A helical minibinder against a Schistosoma SCP domain-containing protein

The surface that the binder covered on its target, an SCP domain-containing protein from Schistosoma, was formed mainly by two helices. It combined aliphatic and aromatic side chains with scattered charged ones, and the 94-residue binder laid its own first two helices across it. All structures and outcomes described here were computed, with the effect of each change inferred from a predicted complex rather than measured.

Target sequence: MRDEFMAMHNVVRQAVKYGLIPGQPRAVHMRLLKWNTELEMKAQNFSDQCRLGHDKESERKIGNFTYVGQNRALTPTVLVGFKMWFNEFQNYNYSSNTCPKGQCTHYTQLVWEETTDFGCGVTVCKNMTPSLNVVCNYGTG

Starting binder sequence: MAEQERRDFREFVRLARALFANAEYFTERELARRLRILLRILFYLFENDDGDDFFGFGDPDFFARLASDFSRDFREAARRNGVIDYDDLDRLDR

Folding the sequences together gives this model.
């Protein structure tokens, strides 16, 4: 799963850098994310709880990151989960930094310029439908 | 369909890893071109095989052609930038 998440995040982030996302401007300082096993471990631990919502930031806080952000999806596959986060770009207005058309905070986390590291956990939650619980933690988010 | 989608997703991941691992061998223009190809592949994977074709994905061989064009362009750019071991680049294409 590491390689899948790395490829999807870094392709999208570099696409923003080069102005390839429809309706979104270039981001001059977009870096490639590095995988972080501590962020992964915390994400996997929360994913394994198979509960809705997010953990508290204090519960996922690691090391020297100012803030640890999070994206979460309950989804049939990792690809569909990432699609749901990314498709929020359609709701995001960069000029005003608002989301007049709906939810956008999953997309803005994907392309946050100050993020350097991330890690994700995935769990099959038999008591949920869809059953795949996907959690990604971002330092700094 | 599900098996083909999994193979296509694995190929997307392989191509993305190869690009980012070898980014220093390419100009900014070459990187942007390959990122455009990878992004088209990713959007294809998002839409599967149904609904409106945002990028013109009505051709069942579309993915195979993009991946082939990507690999060919990758090898050519690597040669121009002085990569010595041609066989190492072939392994990255696999």
């Amino acid at each position: 799963m590491r390689d899948e998440f790395m490829a999807m995040h870094n392709v999208v982030r570099q696409a923003v850098k080069y102005g390839l996302i429809p309706g979104q401007p270039r981001a001059v300082h977009m870096r490639l994310l590095k995988w972080n096993t501590e962020l992964e471990m915390k994400a996997q631990n929360f994913s394994d709880q198979c509960r809705l919502g997010h953990d508290k930031e204090s519960e996922r806080k690691i090391g020297n990151f100012t803030y640890v952000g999070q994206n979460r999806a309950l989804t049939p596959t990792v690809l569909v989960g990432f699609k749901m986060w990314f498709n929020e770009f359609q709701n995001y207005n960069y000029s005003s930094n608002t989301c007049p058309k709906g939810q956008c905070t999953h997309y803005t986390q994907l392309v946050w310029e100050e993020t350097t590291d991330f890690g994700c956990g995935v769990t099959v939650c038999k008591n949920m439908t869809p059953s795949l619980n996907v959690v990604c933690n971002y330092g700094t988010g | 369909m599900a098996e083909q989608e999994r193979r296509d997703f694995r190929e997307f991941v392989r191509l993305a890893r190869a690009l980012f691992a070898n980014a220093e061998y390419f100009t900014e223009r070459e990187l942007a071109r390959r990122l455009r190809i990878l992004l088209r592949i990713l959007f294809y994977l998002f839409e599967n095989d149904d609904g409106d074709d945002f990028f013109g994905f009505g051709d069942p061989d579309f993915f195979a052609r993009l991946a082939s064009d990507f690999s060919r362009d990758f090898r050519e750019a690597a040669r121009r930038n002085g990569v010595i071991d041609y066989d190492d680049l072939d392994r990255l294409d696999r």

Each step made two swaps in the binder and was compared with the parent sequence, the best design up to that point. Swaps were carried forward only when they improved on it.

The first step suggested that E28D and L39K might render the binder far less potent than the parent sequence. Binder Leu39 had rested against target Ala15, Leu20 and Ile21, whereas lysine only grazed Leu20 and Pro22. The shorter Asp28 lost its hold on target Tyr18. A charge beside a nonpolar patch was a plausible cause, although the two swaps were not separated.

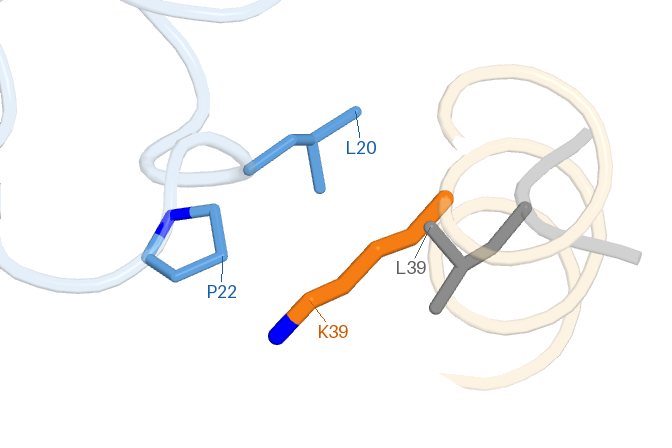
L39K near target Leu20 and Pro22, with the old binder laid onto the new pose, the old side chain gray, the new one orange and target residues blue. Here and below, any dashes link polar atoms that lie close in one sampled model; only those that persist from model to model count as bonds in the text.

With L31V and F46M, predicted binding held steady. Binder Val31 sat against target Tyr18, which leucine had only brushed. Met46 kept the phenylalanine's contacts with target Phe82 and Lys83 but lost Leu79 and a backbone hydrogen bond to Lys83, while binder Glu47 gained a salt bridge to that lysine.

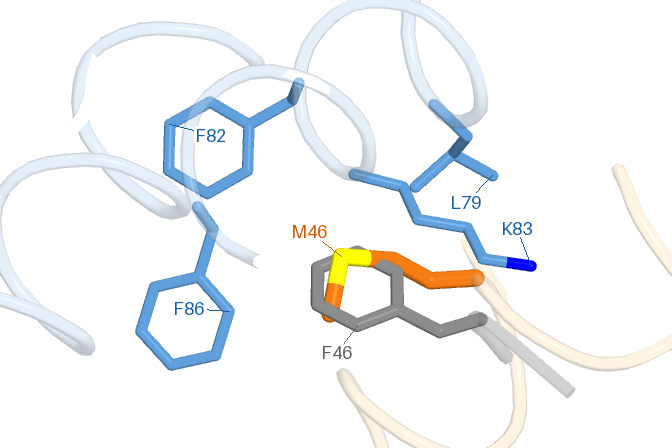
F46M with target Leu79, Phe82, Lys83 and Phe86.

The variant carrying R36E and F46M was modelled as equivalent to the parent sequence. Binder residue 36 leaned on target Leu20 with either charge, suggesting that its hydrocarbon stem made the contact. Met46 this time kept the backbone hydrogen bond and lay against target Lys83 and Phe86.

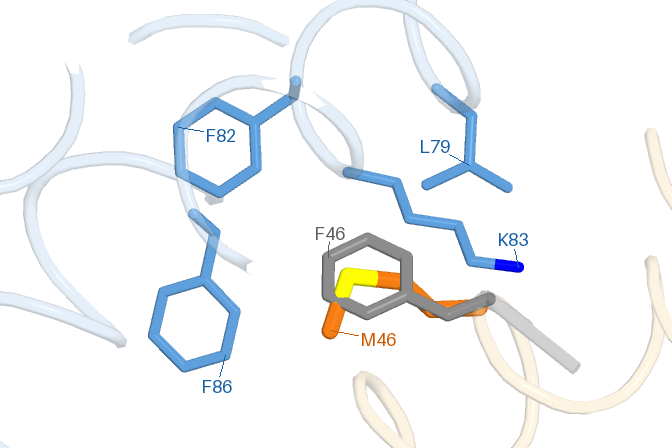
F46M, in the R36E variant, with target Leu79, Phe82, Lys83 and Phe86.

Once A16M and L45E were introduced, the binder was predicted to be much weaker. The complex could not be placed reliably, so there were no new contacts to read. Binder Ala16 had faced target Ala7, perhaps leaving little room for methionine, and Glu45 put a charge where leucine had skimmed target Leu79. Either could have disturbed the fit.

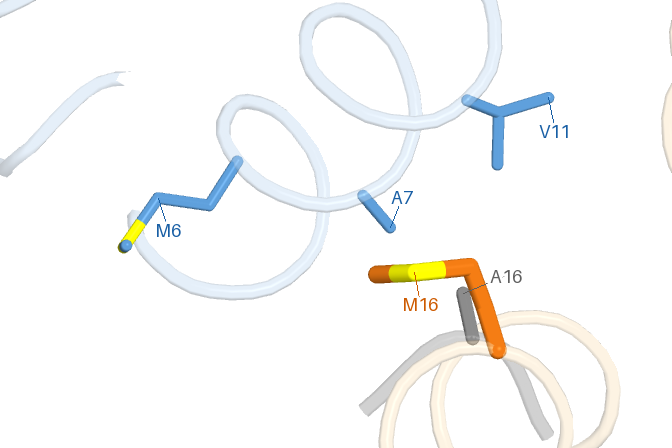
A16M with target Met6, Ala7 and Val11.

F9M and A32I seemed inconsequential for predicted binding. Binder Met9 retained target Glu4 and Leu79 but let go of Met8, which binder Leu42 picked up. Ile32 reached target Leu20 in addition to Tyr18, and binder Glu28 formed a salt bridge with target Arg26, all without net benefit.

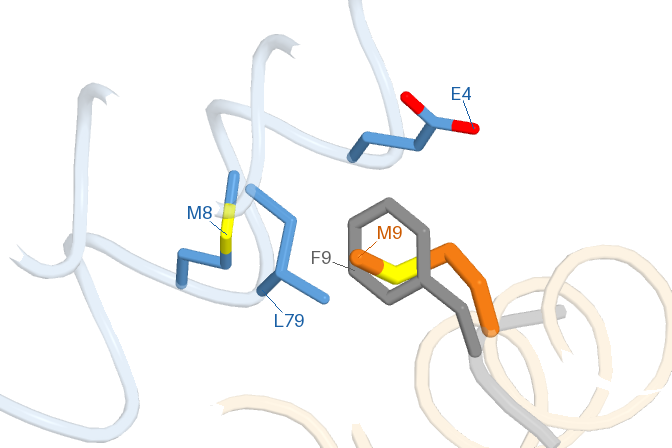
F9M with target Glu4, Met8 and Leu79.

With E28Y and A32V in place, the target was expected to be held equally tightly. Binder Tyr28 stayed against target Tyr18 and hydrogen-bonded to Arg26, while Val32 touched both Tyr18 and Leu20. This edge of the site apparently accepted larger side chains without rewarding them.

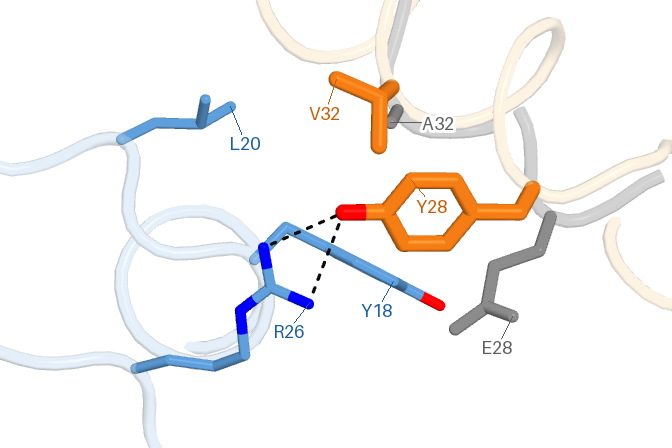
E28Y and A32V with target Tyr18, Leu20 and Arg26.

The model indicated that R34L and F46M might make the binder more potent, and this variant became the parent sequence. Binder Met46 lay against target Leu79, Lys83 and Phe86, giving up Phe82 but keeping the backbone hydrogen bond. Residue 34 made no lasting target contact as either arginine or leucine. Since F46M had brought no gain with its earlier partners, Leu34 may have helped indirectly, perhaps through the binder's own fold, but the contacts did not explain the improvement.

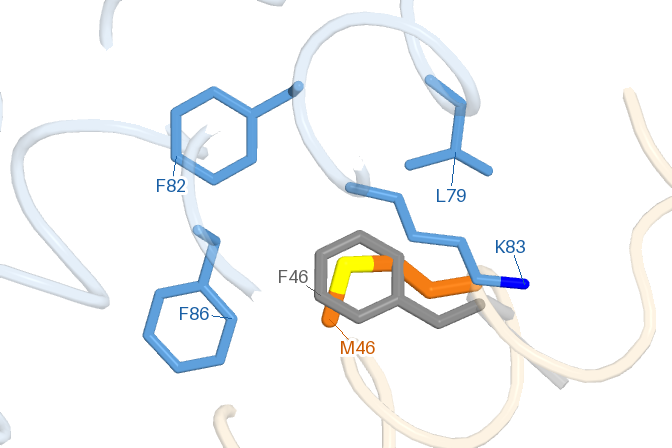
F46M, in the R34L variant, with target Leu79, Phe82, Lys83 and Phe86.

Under F9I and E28A, computed binding stayed level with the new parent sequence. Binder Ile9 kept target Glu4 and exchanged Met8 for Leu79, with binder Leu42 again covering Met8. Ala28 only grazed target Tyr18. That so small a residue was tolerated made the loss of this contact a less likely explanation for the first step.

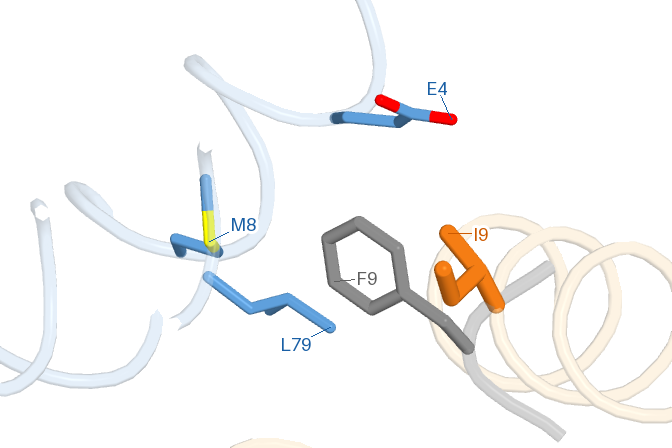
F9I with target Glu4, Met8 and Leu79.

The E28V and L38M variant was predicted to be an equivalent binder. Binder Val28 took over the glutamate's contact with target Tyr18, and Met38 covered target Val11 as leucine had. Both swaps supplied nonpolar surface where it was already in use, and the acid at position 28 appeared dispensable.

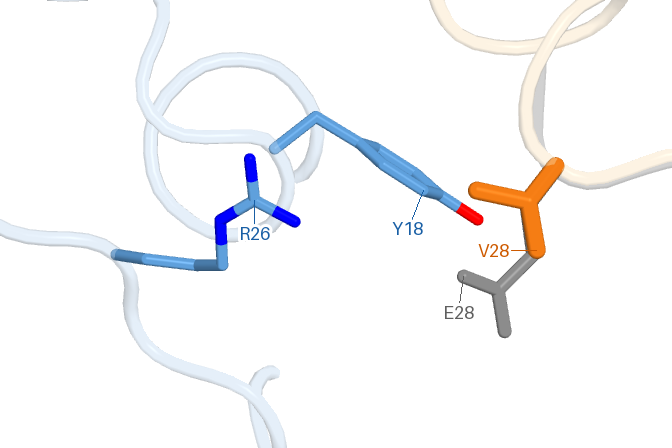
E28V with target Tyr18 and Arg26.

After V13A and L42F were introduced, the modelled binding was neither tighter nor weaker. Binder Ala13 still met target Asp3 and Glu4 but no longer Ala7. Leu42 had loosely bordered a nonpolar hollow lined by target Met8, Val11, Val12 and Leu79, and phenylalanine settled against Met8, Val12 and Phe82. Binder Leu39 meanwhile lost target Ile21, so the fuller hollow may have come at a cost nearby.

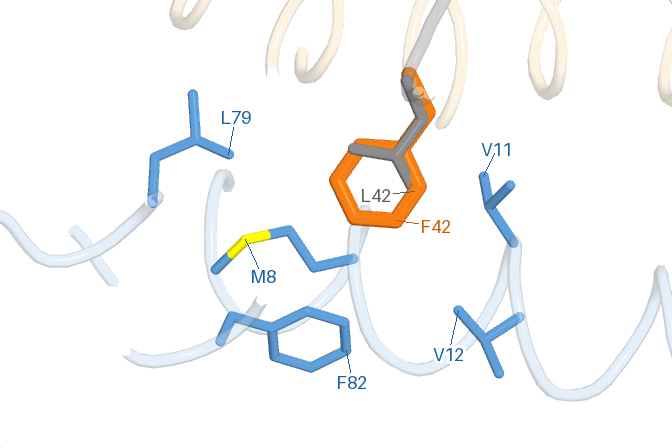
L42F with target Met8, Val11, Val12, Leu79 and Phe82.

L31F and L42Y appeared strongly unfavorable to predicted binding. Binder Phe31 pressed on target Gln14 and Tyr18, and Tyr42 lay against target Val12, Phe82 and Phe86 without engaging Met8. Binder Phe12 lost target Met8, and Leu38 lost Val11. Because phenylalanine had been tolerated at position 42, the tyrosine hydroxyl may have been poorly suited to the nonpolar hollow, although the bulk of Phe31 could also have shifted the helix.

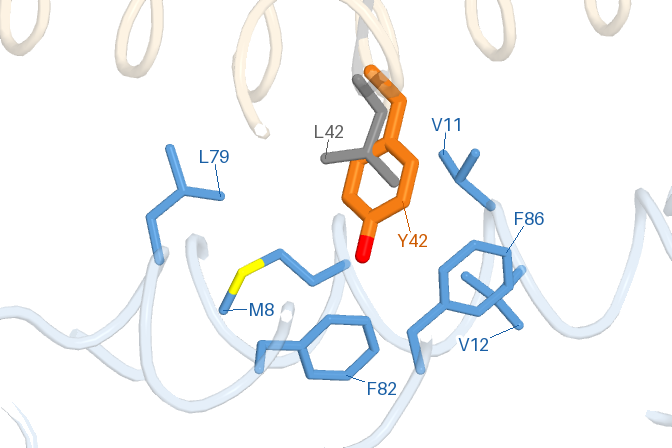
L42Y with target Met8, Val11, Val12, Leu79, Phe82 and Phe86.

Were Y44F and D88E adopted, the target would be held just as tightly, according to the model. Neither binder position engaged the target consistently before or after, and both swaps were chemically conservative.

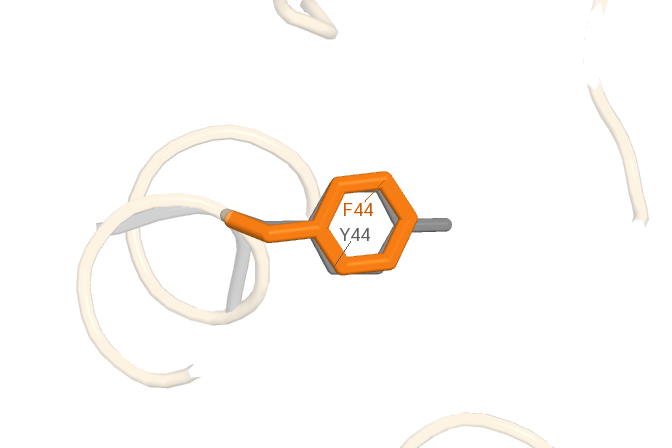
Y44F, with no target residue close enough to be drawn.

F9L and L45I were predicted to leave the binder about as potent as the parent sequence. Binder Leu9 kept target Glu4 but lost Met8, while Ile45 made firmer contact with target Leu79. Binder Asp49 gained a salt bridge to target Lys83, but Ala16 parted from target Ala7. The gains and losses seemed to cancel.

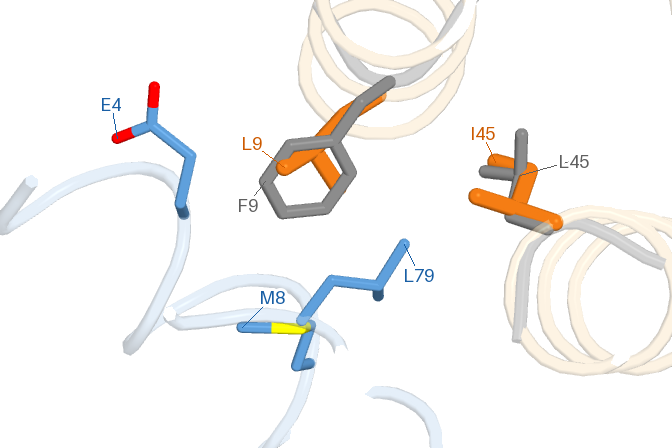
F9L and L45I with target Glu4, Met8 and Leu79.

With V13G and D49S, predicted binding improved, and both were carried into a new parent sequence. Binder Val13 had sat on target Asp3, Glu4 and Ala7, whereas glycine only skimmed Asp3 and Ala7. Asp49 had rested on target Val80, and the smaller, neutral serine instead hydrogen-bonded to Thr77 and touched Leu79. Binder Phe9 gained target Met1 and Val78, and Glu5 reached target Leu79, although Leu39 lost target Leu20 and Ile21 and Met46 lost its backbone hydrogen bond. The smaller residues may have let this end of the binder settle closer, but neither swap could be credited alone.

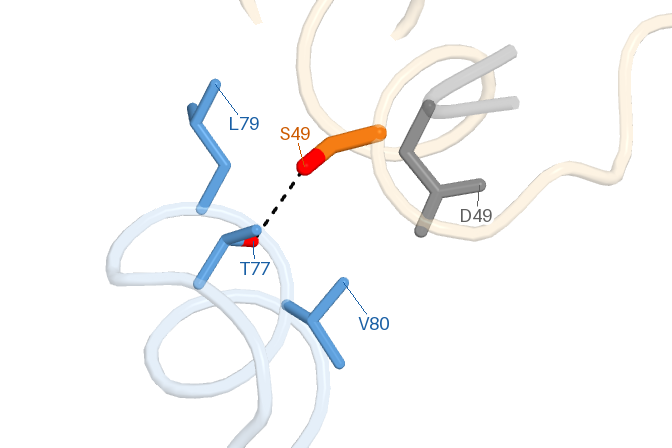
D49S with target Thr77, Leu79 and Val80.

The R17K and D52L variant was computed to match this parent sequence in binding. Binder Lys17 preserved the arginine's salt bridge to target Asp3, so either positive side chain appeared to serve. Residue 52, in a binder loop, remained at the fringe of target Lys83 whether acidic or nonpolar.

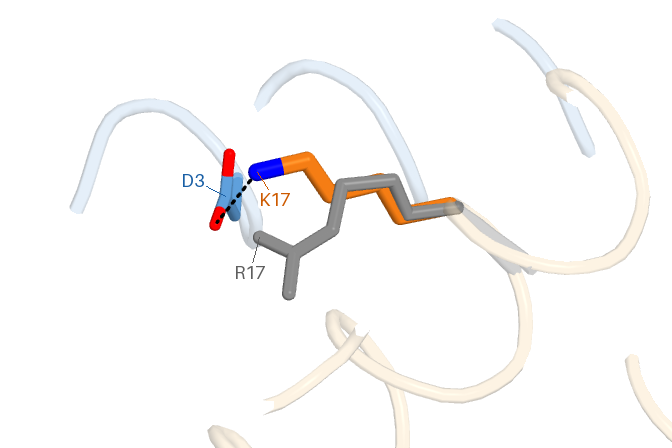
R17K with target Asp3.

Once R10M and A16F were made, the binder was expected to be far weaker. Binder residue 10 only brushed target Glu4 in either form. Phe16 spread over target Met6, Ala7, Asn10 and Val11, but binder Phe20 lost target Asn10 and Val11, and Arg17 no longer lay snugly against target Asp3. The ring probably wedged the helices apart at its neighbors' expense. This agreed with the A16M variant, although neither enlargement was tested alone.

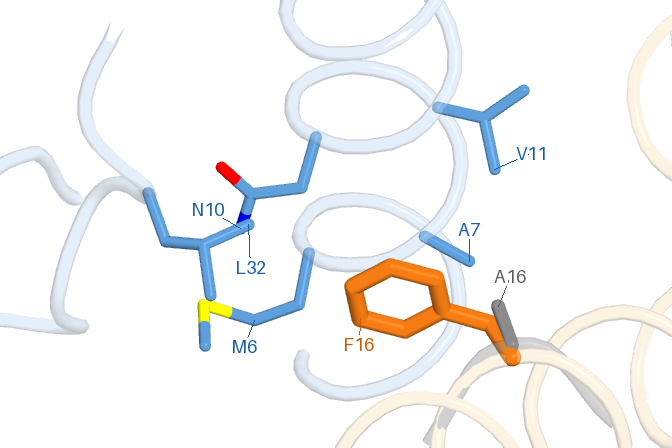
A16F with target Met6, Ala7, Asn10, Val11 and Leu32.

R17K and L35I seemed to make no difference to modelled binding. Binder Lys17 again paired with target Asp3. Ile35 kept target Gln14 and Leu20, gained Ala15 and gave up Val11 and Tyr18, while binder Leu31 moved onto Tyr18. Neighboring aliphatic residues apparently could share the covering of this patch.

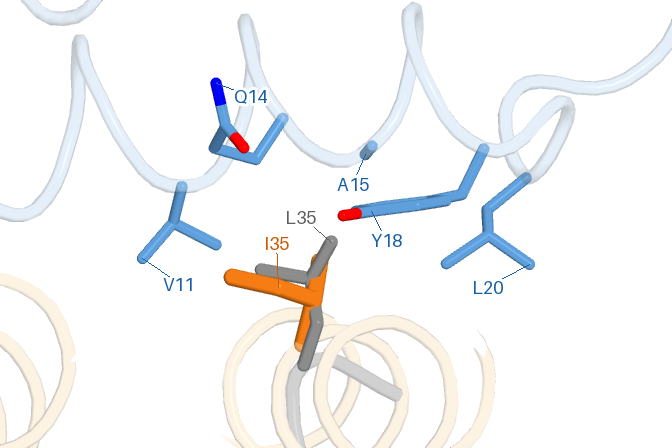
L35I with target Val11, Gln14, Ala15, Tyr18 and Leu20.

With A32L and F43Q adopted, the predicted hold on the target was essentially unchanged. Binder Leu32 met target Tyr18 as alanine had. Gln43 abandoned the phenylalanine's contact with target Phe86, but binder Met46 took it up, which may have compensated.

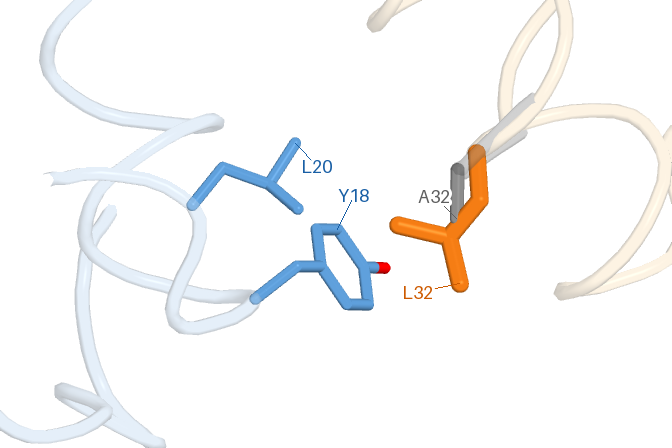
A32L with target Tyr18 and Leu20.

The model suggested that L31I and E47V would leave the binder equally potent. Binder Ile31 sat more firmly against target Tyr18 than leucine had. Val47 gave up the glutamate's salt bridge to target Lys83, implying that this pair contributed little or that its loss was offset.

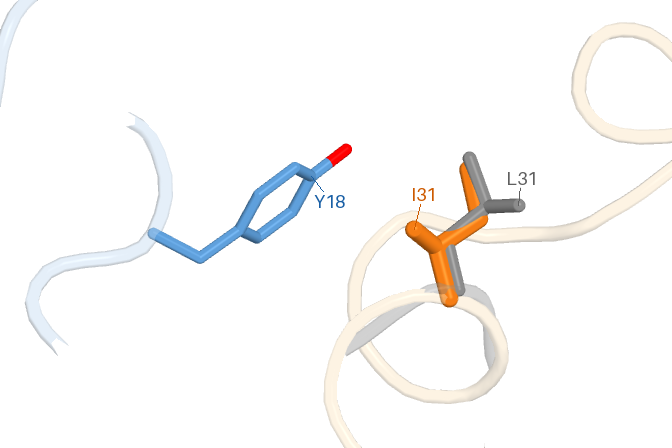
L31I with target Tyr18.

The best design overall carried V13G, R34L, F46M and D49S. Its interface was predicted with confidence, and its computed binding was far better than that of the starting binder.

Best binder sequence: MAEQERRDFREFGRLARALFANAEYFTERELARLLRILLRILFYLMENSDGDDFFGFGDPDFFARLASDFSRDFREAARRNGVIDYDDLDRLDR

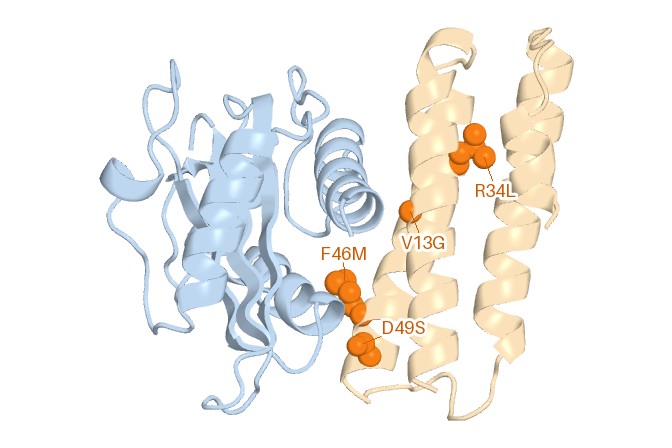
The whole final complex, with the target pale blue, the binder pale orange and the side chains that differ from the start as orange spheres.

The predictions favored a close-fitting, largely nonpolar face. Binder Phe9, Phe12 and Phe20 covered the target from Met1 to Gln14, and Leu35, Leu38, Leu39 and Leu42 covered Met8, Val11, Ala15, Tyr18 and Leu20. Leu45 and Met46 met target Leu79, Phe82 and Lys83. Other nonpolar residues were tolerated at binder positions 9, 35, 38, 42 and 45, while Phe12 and Phe20 were never varied. Opposite target Ala7, the predictions favored alanine at binder position 16, flanked by a small residue at 13 and a positive one at 17 for target Asp3. Ser49 beside target Thr77 and Leu34 away from the interface each belonged to a favorable pair of swaps.

Added contacts around target Tyr18 brought no predicted gain. The features to avoid, each inferred from a paired change, were bulk at binder position 16, charge at 39 or 45, and tyrosine at 42 together with phenylalanine at 31.